# Reading an antibody interface on a TusA family sulfurtransferase

A proline, wedged between a cysteine and the start of a helix, is the landmark of this site on a TusA family sulfurtransferase from Thiomicrorhabdus indica. The binder is an antibody Fv. Every structure and outcome here comes from computer modelling, with no experimental check.

Target sequence: MELEQLENQCQEHLNALGLKCPMPVIKLQQTARKLEKNAIISIDFDDPAGAKDIANWAKVNKHQIESLIDLEKGQRIYMSVLANKVTK

Starting Fv: VH: EVQLVESGGGLIQPGGSLRLSCSASEFTVGDYYMTWVRQAPGKGLEWVSIIFLSGTAYYADSVKGRFSISRDDSRNTLYLQMNSLRAEDTAVYYCARIIFTLTDYGLTSRLDIWGQGTMVTVSS VL: QSALTQPPSASGSPGQSVTISCTGTRSDGGRYNIGSWYQQHPGKAPKLIISEVNKRASGVPARFSGSKSGNRASLTVSGLQTEDEADYYCSSYDVDTQSEVFGTGTKVTVL

The two are predicted to dock like this:
Amino acid sequence: MELEQLENQCQEHLNALGLKCPMPVIKLQQTARKLEKNAIISIDFDDPAGAKDIANWAKVNKHQIESLIDLEKGQRIYMSVLANKVTK
Amino acid sequence: EVQLVESGGGLIQPGGSLRLSCSASEFTVGDYYMTWVRQAPGKGLEWVSIIFLSGTAYYADSVKGRFSISRDDSRNTLYLQMNSLRAEDTAVYYCARIIFTLTDYGLTSRLDIWGQGTMVTVSS
Amino acid sequence: QSALTQPPSASGSPGQSVTISCTGTRSDGGRYNIGSWYQQHPGKAPKLIISEVNKRASGVPARFSGSKSGNRASLTVSGLQTEDEADYYCSSYDVDTQSEVFGTGTKVTVL
């Protein structure tokens, strides 16, 4: 999906600049749980470990990372929420 | 049942090495932040190490450079490799699952599942 | 940073209430929270009893309650019973060091 489409469709923007892991993941987790399948969410973060922590969290929870963008300070990830799993 | 079981403890001489295992039942270790906590005989709880979903690990200053936390997702098992063991490392070692929640009070943590512990004794 | 401070002991007769304090050594009241309490009987693993400052874990009796005022967290055991005799630990996560910090522990004795 193109960046302009991601920006236009993004339902929630999270600001985690200045926050250390696991804070970016926890903010994403709590917000994503309130969103419908395929909703677009973004987060800004600057912890050097943040991208990897978010990527692994997204993989575990079946969320699709759509884009990773370098900012002047930190990075932004756009992701598509895939419906929350029901555990068996 | 949701369960953690530690193993690999024992008696070892100073300078020795030991690897602890923590097997999980009914949940996947790689889906969670996992931690090791130890308790010396008659003493309180002391945090040892945490492993993040990314595999990034952090350690207490007392064990940094000597201990290594890892996991094997195919075996659903968490490990603690302990090298250059010292007498002060003598303790019961617990593995635990750690959950984070952001509340109105800020970030909170809870260790919601604990193993029963494995005893490590470092003595000549 | 060192451990969270708790009184070494507390006691009460059956049916009374005991309150255990837990304070941090960090300077500010920022995002650092003392939000969890654990009960440990002799020879057993610790068991989570309170999380998120005041939420009882599943299966924990209603006589256990948690609260917070400023940088002080408190655990109250009301209607004290003999099985409540145990060690109690508070804890908090320190994101600056990426570590769980435990309290010094309080031995509760039921008289």
């Amino acid at each position: 999906m193109e960046l302009e489409q991601l920006e236009n469709q993004c339902q929630e923007h999270l600001n985690a600049l200045g926050l250390k892991c696991p804070m970016p993941v926890i903010k994403l987790q709590q917000t994503a749980r309130k969103l419908e399948k395929n909703a677009i969410i973004s987060i800004d973060f600057d912890d050097p470990a943040g991208a990897k922590d978010i990527a692994n969290w997204a993989k575990v929870n079946k969320h699709q990372i759509e884009s990773l963008i370098d900012l002047e300070k930190g990075q932004r990830i756009y992701m598509s929420v895939l419906a929350n799993k029901v555990t068996k | 049942e949701v369960q953690l079981v530690e193993s690999g403890g024992g008696l070892i001489q100073p300078g020795g090495s030991l690897r602890l295992s923590c097997s999980a039942s009914e949940f996947t270790v790689g889906d969670y932040y996992m931690t090791w906590v130890r308790q010396a005989p008659g003493k309180g709880l002391e945090w040892v190490s945490i492993i993040f979903l990314s595999g990034t690990a952090y350690y207490a200053d007392s064990v940094k450079g000597r201990f290594s936390i890892s996991r094997d997702d195919s075996r659903n098992t968490l490990y603690l490799q302990m090298n250059s063991l010292r007498a002060e490392d003598t303790a019961v070692y617990y593995c635990a699952r750690i959950i984070f929640t952001l509340t109105d009070y800020g970030l909170t943590s809870r260790l919601d599942i604990w193993g029963q512990g494995t005893m490590v004794t470092v003595s000549s | 940073q060192s451990a969270l401070t708790q009184p070494p002991s507390a006691s009460g007769s059956p049916g009374q209430s005991v309150t255990i304090s837990c304070t941090g050594t960090r300077s500010d009241g920022g995002r650092y929270n003392i939000g969890s309490w654990y009960q440990q009987h002799p020879g057993k693993a610790p068991k989570l009893i309170i999380s998120e400052v005041n939420k009882r874990a599943s299966g924990v009796p209603a006589r256990f309650s948690g609260s917070k005022s400023g940088n002080r967290a408190s655990l109250t055991v009301s209607g004290l019973q003999t099985e409540d005799e145990a060690d109690y630990y508070c804890s908090s996560y320190d994101v600056d060091t990426q570590s769980e910090v435990f309290g010094t522990g309080t031995k509760v004795t039921v008289l």

Numbering runs sequentially along each chain. Binder residues are marked heavy or light; all others belong to the target.

At the start, heavy Tyr33, Phe52, Phe100 and Leu107 surround the target's Pro22, and light Gln98 hydrogen-bonds to the backbone of Cys21. Heavy CDR-H3 extends along the helix bearing Met23, Ile26 and Gln30, while CDR-H1 and CDR-H2 reach a second helical stretch, from Lys52 to Val60. Each round is compared with the parent sequence, the best design up to that point.

## Round 1

Light D96N is predicted to be harmless, with no real gain. Aspartate and asparagine alike only graze the target's Lys20, so this CDR-L3 charge seems to contribute little in the starting pose. The parent sequence stays.

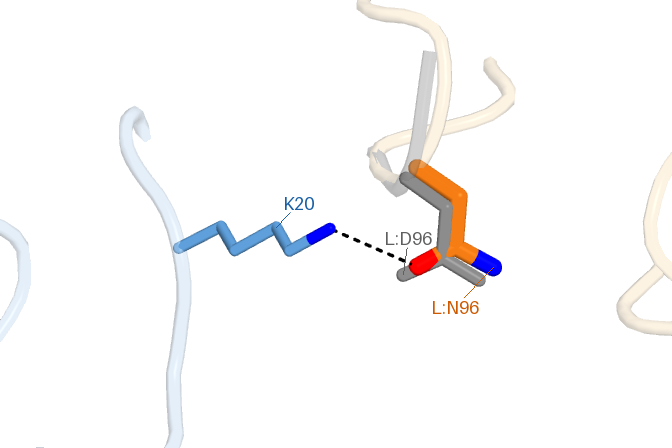
Light D96N beside target Lys20, with the old side chain gray, the new one orange and the target's residues blue. The close-ups each come from a single predicted structure, whose polar contacts are dashed; the text follows the consensus of the predictions, so the two can differ.

## Round 2

Heavy D31I/F52Y with light V95S/Q98D is predicted to be very damaging. No reliable pose emerges. In the parent sequence, heavy Asp31 rests on Val60, heavy Phe52 covers Cys21 and Pro22, and light Val95 brushes the same loop. Aspartate at light 98 is shorter than glutamine and lacks its amide donor for the Cys21 backbone, though that is only one possible cause.

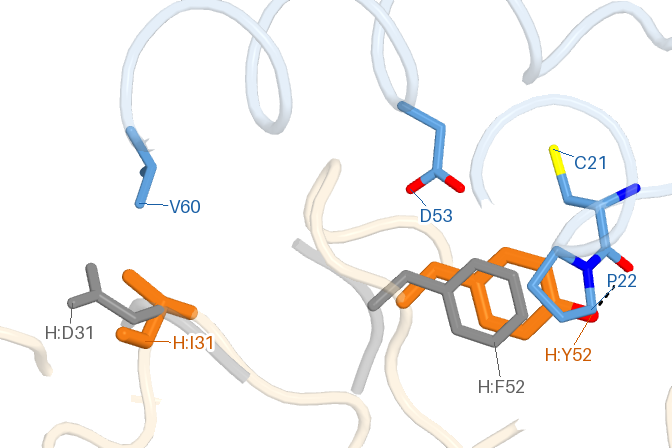
Heavy F52Y and D31I with target Cys21, Pro22, Asp53 and Val60.

## Round 3

Heavy T101L/L102Q with light Q98L gives a far poorer predicted binder. Again the model cannot place the antibody with confidence. Heavy Thr101 has little contact to lose, but heavy Leu102 lies against Met23, and leucine at light 98 cannot make the side-chain hydrogen bond to Cys21. Exchanging polar and nonpolar character at these contacts may be the trouble.

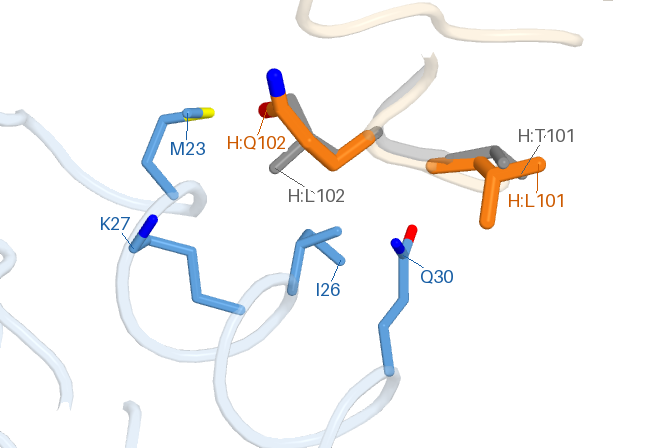
Heavy L102Q and T101L laid onto the parent pose, near target Met23, Ile26, Lys27 and Gln30.

## Round 4

Heavy T108L is predicted to be advantageous and enters the parent sequence. Neither side chain at this CDR-H3 position touches the target consistently, but light Val95 now settles against Met23. The benefit is presumably indirect, perhaps through the way the loops sit together.

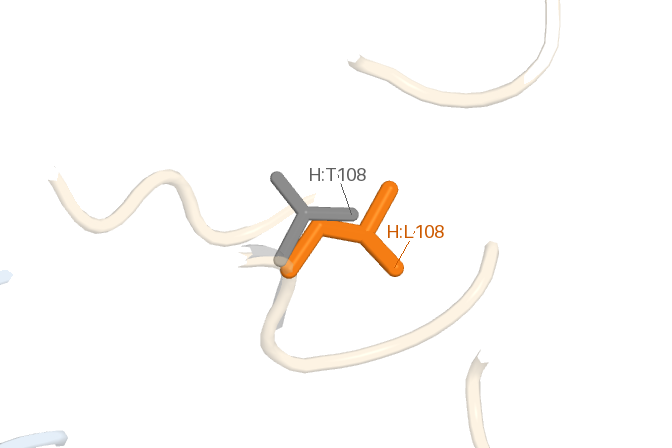
Heavy T108L, with no target residue near enough to draw.

## Round 5

With heavy D31N/L102Y/L107K, predicted binding is much weaker. The antibody adopts a different pose. Heavy 102 leaves Lys27 and Gln30 for Gln9 and Gln11, heavy 107 abandons Pro22 and Met23 and only skims Cys10, and heavy 31 loses Val60. A charged lysine is a plausible misfit for the nonpolar patch that heavy Leu107 covers, although its effect is not isolated.

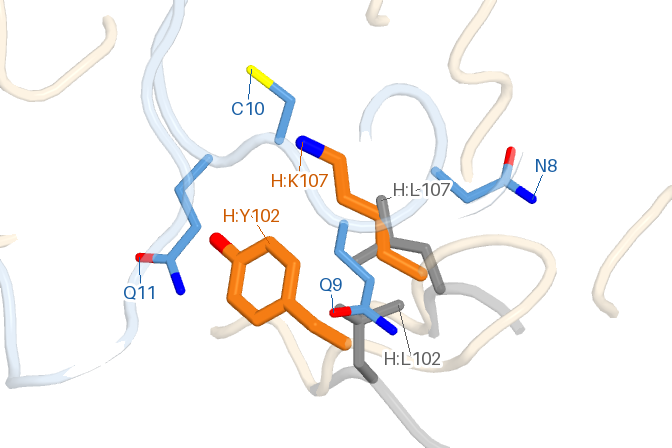
Heavy L102Y and L107K near target Gln9, Cys10 and Gln11, with the old binder laid onto the new pose.

## Round 6

Heavy L53F with light V53L is expected to enhance affinity, and both changes are kept. In CDR-H2, heavy Leu53 lies against Trp57, whereas phenylalanine spans both Asn56 and Trp57. A broad, flat ring suits an amide and an indole on a helix face. Light 53 has no lasting target contact either way, making the heavy change the likelier contributor.

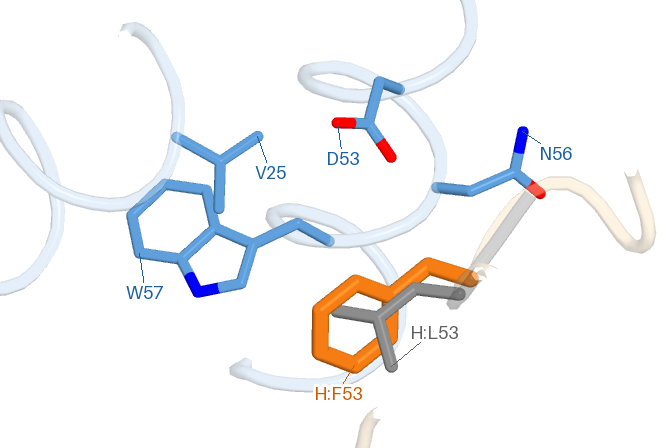
Heavy L53F with target Val25, Asp53, Asn56 and Trp57.

## Round 7

Heavy S54Y/F100M/L102S is predicted to be strongly harmful. The tyrosine trades serine's contact with Lys52 for a wide surface over Val25, Asp53, Asn56, Trp57 and Val60, including a hydrogen bond to Asp53.

Meanwhile, heavy 100 and Leu107 lose Pro22, heavy Phe53 loses Asn56, and light Val95 loses Met23. Heavy Ser102 keeps the backbone bond to Gln30 but no longer covers Met23 or Lys27. One residue's gains apparently cannot pay for loosening the rest.

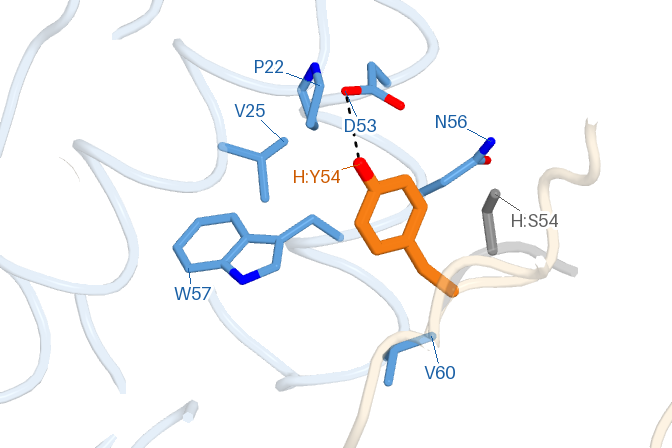
Heavy S54Y among target Val25, Asp53, Asn56, Trp57 and Val60, with the old binder laid onto the new pose.

## Round 8

Heavy F53L/L107I is expected to reduce affinity sharply. Heavy Ile107 still meets Pro22 and Met23, while leucine at heavy 53 keeps Trp57 and gives up Asn56. This supports the case for the ring, although isoleucine's branching near the backbone could also disturb CDR-H3.

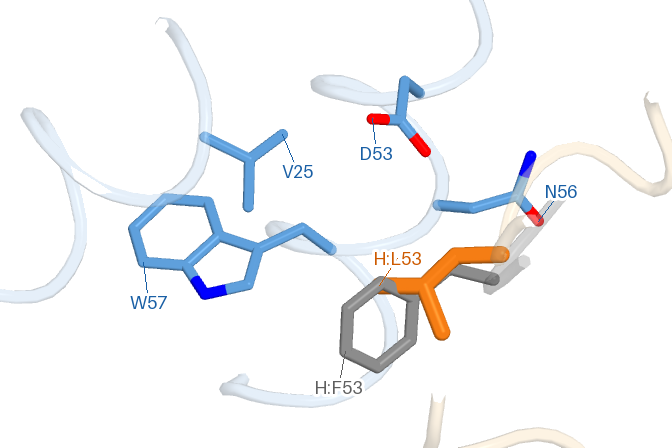
Heavy F53L with target Val25, Asp53, Asn56 and Trp57.

## Round 9

Heavy F52A/T56H/L102D with light D96Y makes a much poorer predicted binder. Alanine at heavy 52 uncovers Cys21 and Pro22, and light Tyr96 forfeits the salt bridge that aspartate by now makes with Lys20. Heavy 56 stays out of steady contact.

There are gains: heavy Asp102 pairs with Lys27, heavy Phe53 engages Asp53, and heavy Leu107 reaches Ile26. They do not compensate, and I suspect the missing ring over Pro22 matters most.

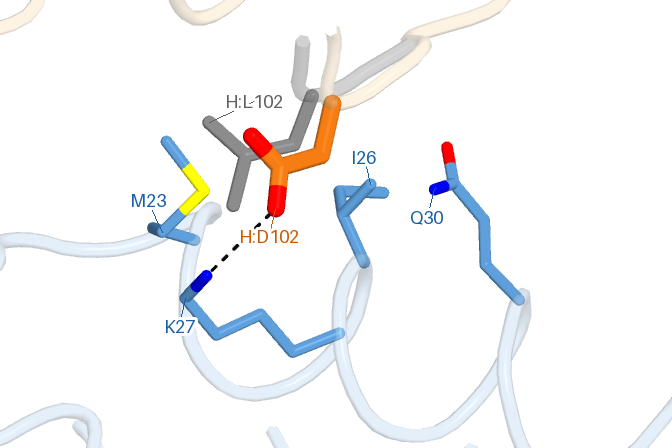
Heavy L102D with target Met23, Ile26, Lys27 and Gln30.

## Round 10

Predicted binding is far weaker for heavy F52W/F53P/F100V/L102M. There is no trustworthy pose to inspect. The changes replace both phenylalanines on Pro22, the ring on Asn56 and Trp57, and the leucine on Met23 and Lys27. All the replacements are largely nonpolar, which suggests that hydrophobicity without the matching shape is insufficient.

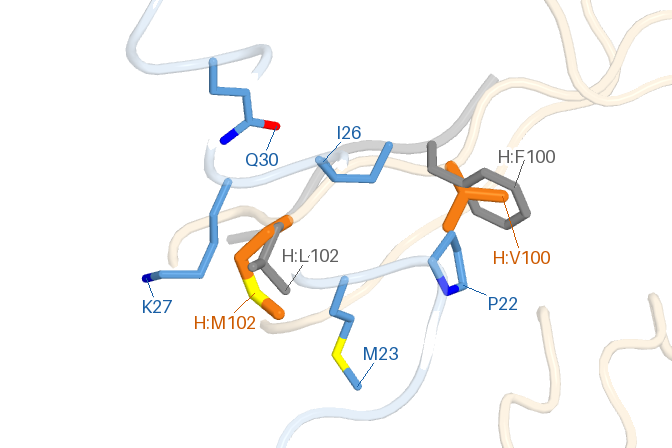
Heavy L102M and F100V laid onto the parent pose, near target Pro22, Met23, Ile26, Lys27 and Gln30.

## Round 11

Heavy G30E/Y33H/F52W/F53M is predicted to be severely damaging. The pose becomes uncertain. Heavy Gly30, just within reach of Val60, acquires a charged side chain, while heavy Tyr33 and Phe52 at Pro22 and heavy Phe53 at Trp57 are all replaced. Either crowding or lost ring contacts could be responsible.

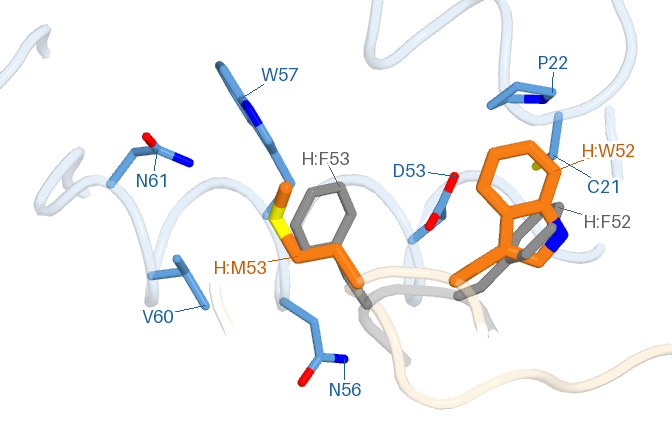
Heavy F53M and F52W laid onto the parent pose, near target Cys21, Pro22, Asn56 and Trp57.

## Round 12

Heavy Y32D/M34D/L111F is a better predicted binder and becomes the parent sequence. None of these positions holds a steady target contact, before or after. Nearby, heavy Gly30 gains a backbone hydrogen bond with Asn61, and heavy Asp31 moves from Val60 to lie against Gln29, with a backbone bond there too. CDR-H1 appears to be reseated, though which change does it is unknown.

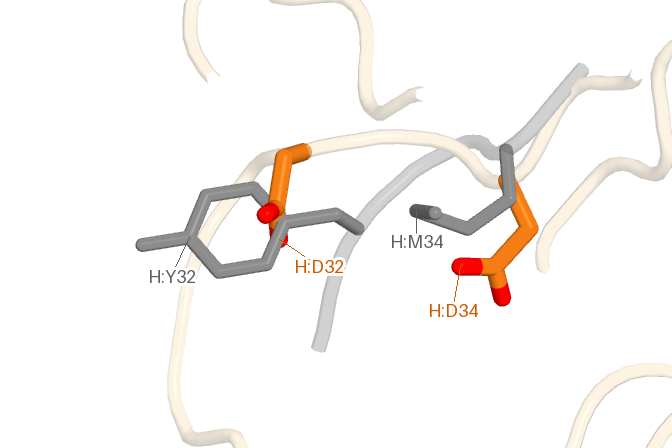
Heavy Y32D and M34D, with no target residue within drawing range.

## Round 13

Heavy F52G/S54E/L102M is expected to reduce affinity greatly. The model finds no convincing arrangement. Glycine removes the cover over Cys21 and Pro22, and methionine replaces the leucine against Lys27. Heavy Ser54 nestles against Lys52 and Asp53, with a backbone bond to the latter, so a longer, acidic glutamate there may be crowded or repelled.

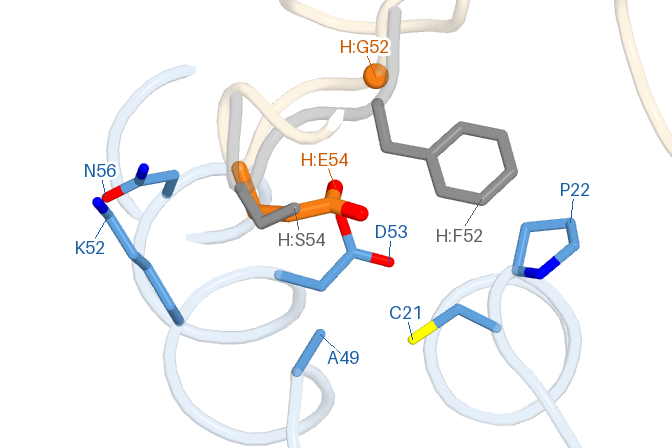
Heavy S54E and F52G laid onto the parent pose, near target Cys21, Pro22, Lys52 and Asp53.

## Round 14

Heavy F52Y/F53L with light Q98N is predicted to be very harmful. These changes look conservative, yet no dependable pose survives. Heavy Phe53 by now spans Asp53, Asn56, Trp57 and Val60, a lot for leucine to cover. Tyrosine adds a hydroxyl at heavy 52, beside Cys21 and Pro22, and light Asn98 may be too short to reach the Cys21 backbone.

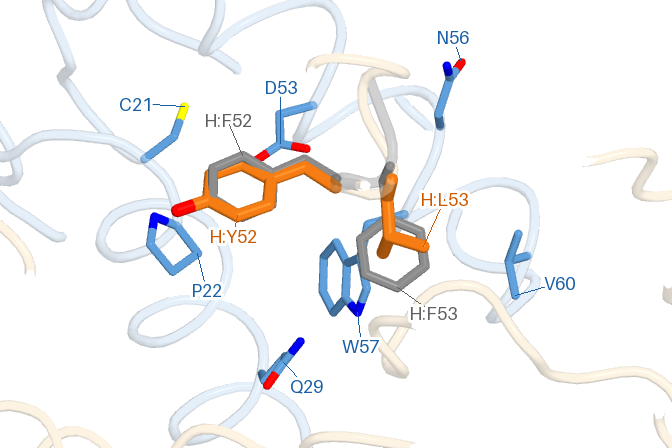
Heavy F53L and F52Y laid onto the parent pose, near target Cys21, Pro22, Asp53, Asn56 and Trp57.

## Round 15

Heavy I98E with light D94G is predicted to be tolerated, leaving the parent sequence in place. Neither position contacts the target steadily, but CDR-L3 adjusts: light Tyr93 meets Pro22, light Gln98 leans on Lys20, and light Asp96 exchanges its Lys20 salt bridge for a backbone hydrogen bond. Heavy Asp31 loses its backbone bond to Gln29. Gains and losses seem to cancel.

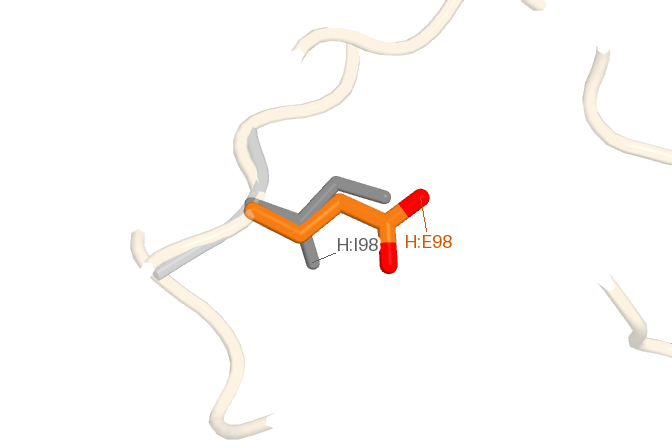
Heavy I98E, shown without target residues because none is close enough.

## Round 16

Heavy I98E alone leaves predicted binding essentially unchanged and is not adopted. The position stays off the interface. Heavy Phe100 slips from Pro22, heavy Leu102 from Lys27, and light Asp96 loses its salt bridge; the contacts do not explain why this costs so little. The CDR-L3 gains of round 15 are absent, which points to light D94G as their source.

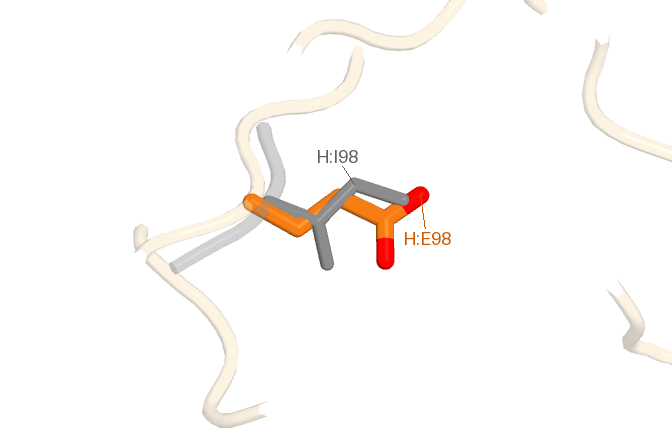
Heavy I98E on its own, with no target residue nearby to draw.

## Round 17

Heavy F100L is predicted to be highly damaging. Leucine keeps Ile26 but misses Pro22, as methionine does in round 7. The heavy Asp31 backbone bond to Gln29 and the light Asp96 salt bridge also go.

This single change shows that the model strongly prefers phenylalanine here. Aromatic rings stack well on proline, but round 16 loses that contact without penalty, so the ring's bulk and its support of CDR-H3 may matter too.

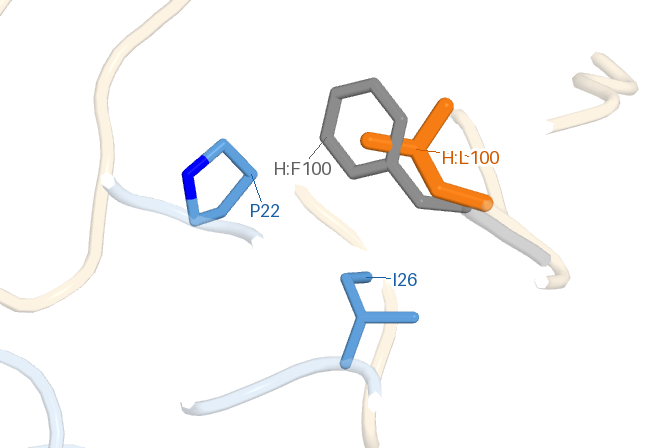
Heavy F100L with target Pro22 and Ile26.

## Round 18

With heavy V29Y/T56S/I98E and light D94G, predicted binding is stronger, and the whole set is kept. Heavy Val29 only grazes Val60 and Asn61, whereas tyrosine sits firmly on Val60. Heavy 56 remains at the fringe of Ala49, and heavy 98 and light 94 stay out of contact.

The other gains and losses repeat round 15, so the advantage probably comes from adding heavy V29Y/T56S. The tyrosine, covering a nonpolar spot on the helix, is the more persuasive candidate.

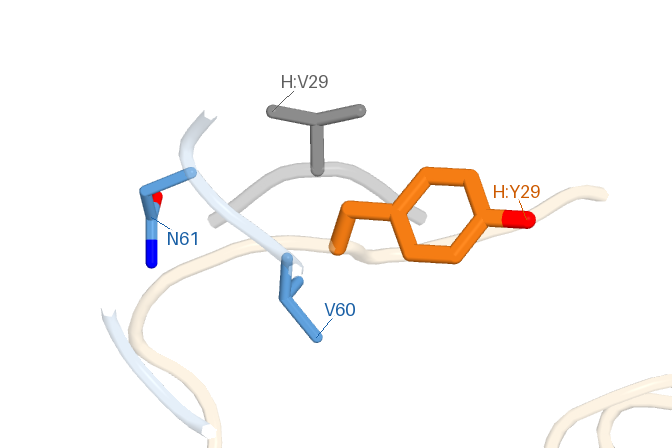
Heavy V29Y with target Val60 and Asn61.

## The resulting design

Round 18 gives the best design, a far better predicted binder than the start, with a confidently modelled interface. It carries heavy V29Y/Y32D/M34D/L53F/T56S/I98E/T108L/L111F and light V53L/D94G.

Final Fv: VH: EVQLVESGGGLIQPGGSLRLSCSASEFTYGDDYDTWVRQAPGKGLEWVSIIFFSGSAYYADSVKGRFSISRDDSRNTLYLQMNSLRAEDTAVYYCAREIFTLTDYGLLSRFDIWGQGTMVTVSS VL: QSALTQPPSASGSPGQSVTISCTGTRSDGGRYNIGSWYQQHPGKAPKLIISELNKRASGVPARFSGSKSGNRASLTVSGLQTEDEADYYCSSYGVDTQSEVFGTGTKVTVL

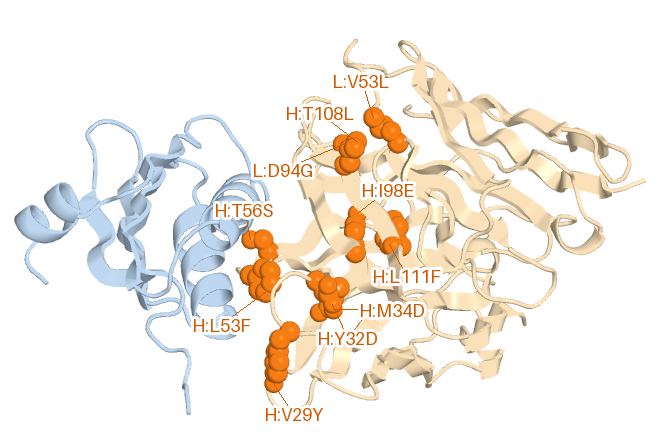
The final complex, with the target pale blue, the binder pale orange and side chains that differ from the start as orange spheres.

## What this target wants

The predictions favor aromatic rings around the target's Pro22: heavy Tyr33, Phe52 and Phe100, joined by light Tyr93. The evidence is cleanest for heavy Phe100. Every replacement of heavy Phe52 also fares badly, though always alongside other changes. Along the adjoining helix, the favored design keeps heavy Leu102 on Met23 and Lys27, with a backbone bond to Gln30, and heavy Leu107 on Met23 and Ile26.

On the second helix, the predictions favor heavy Phe53 across Asp53, Asn56 and Trp57, a small heavy Ser54 beside Lys52 and Asp53, and probably heavy Tyr29 on Val60. Polar contacts finish the rim. Light Gln98 bonds to the Cys21 backbone, heavy Gly30 to Asn61, and heavy Asp31 pairs with Arg33 and hydrogen-bonds to Trp57. A salt bridge to Lys20 appears dispensable.

Positions with little or no direct contact deserve attention, since they can apparently reseat the loops. The predictions argue against shrinking the central rings, putting charge on the Pro22 and Met23 patch, or chasing a new contact at the expense of the existing fit.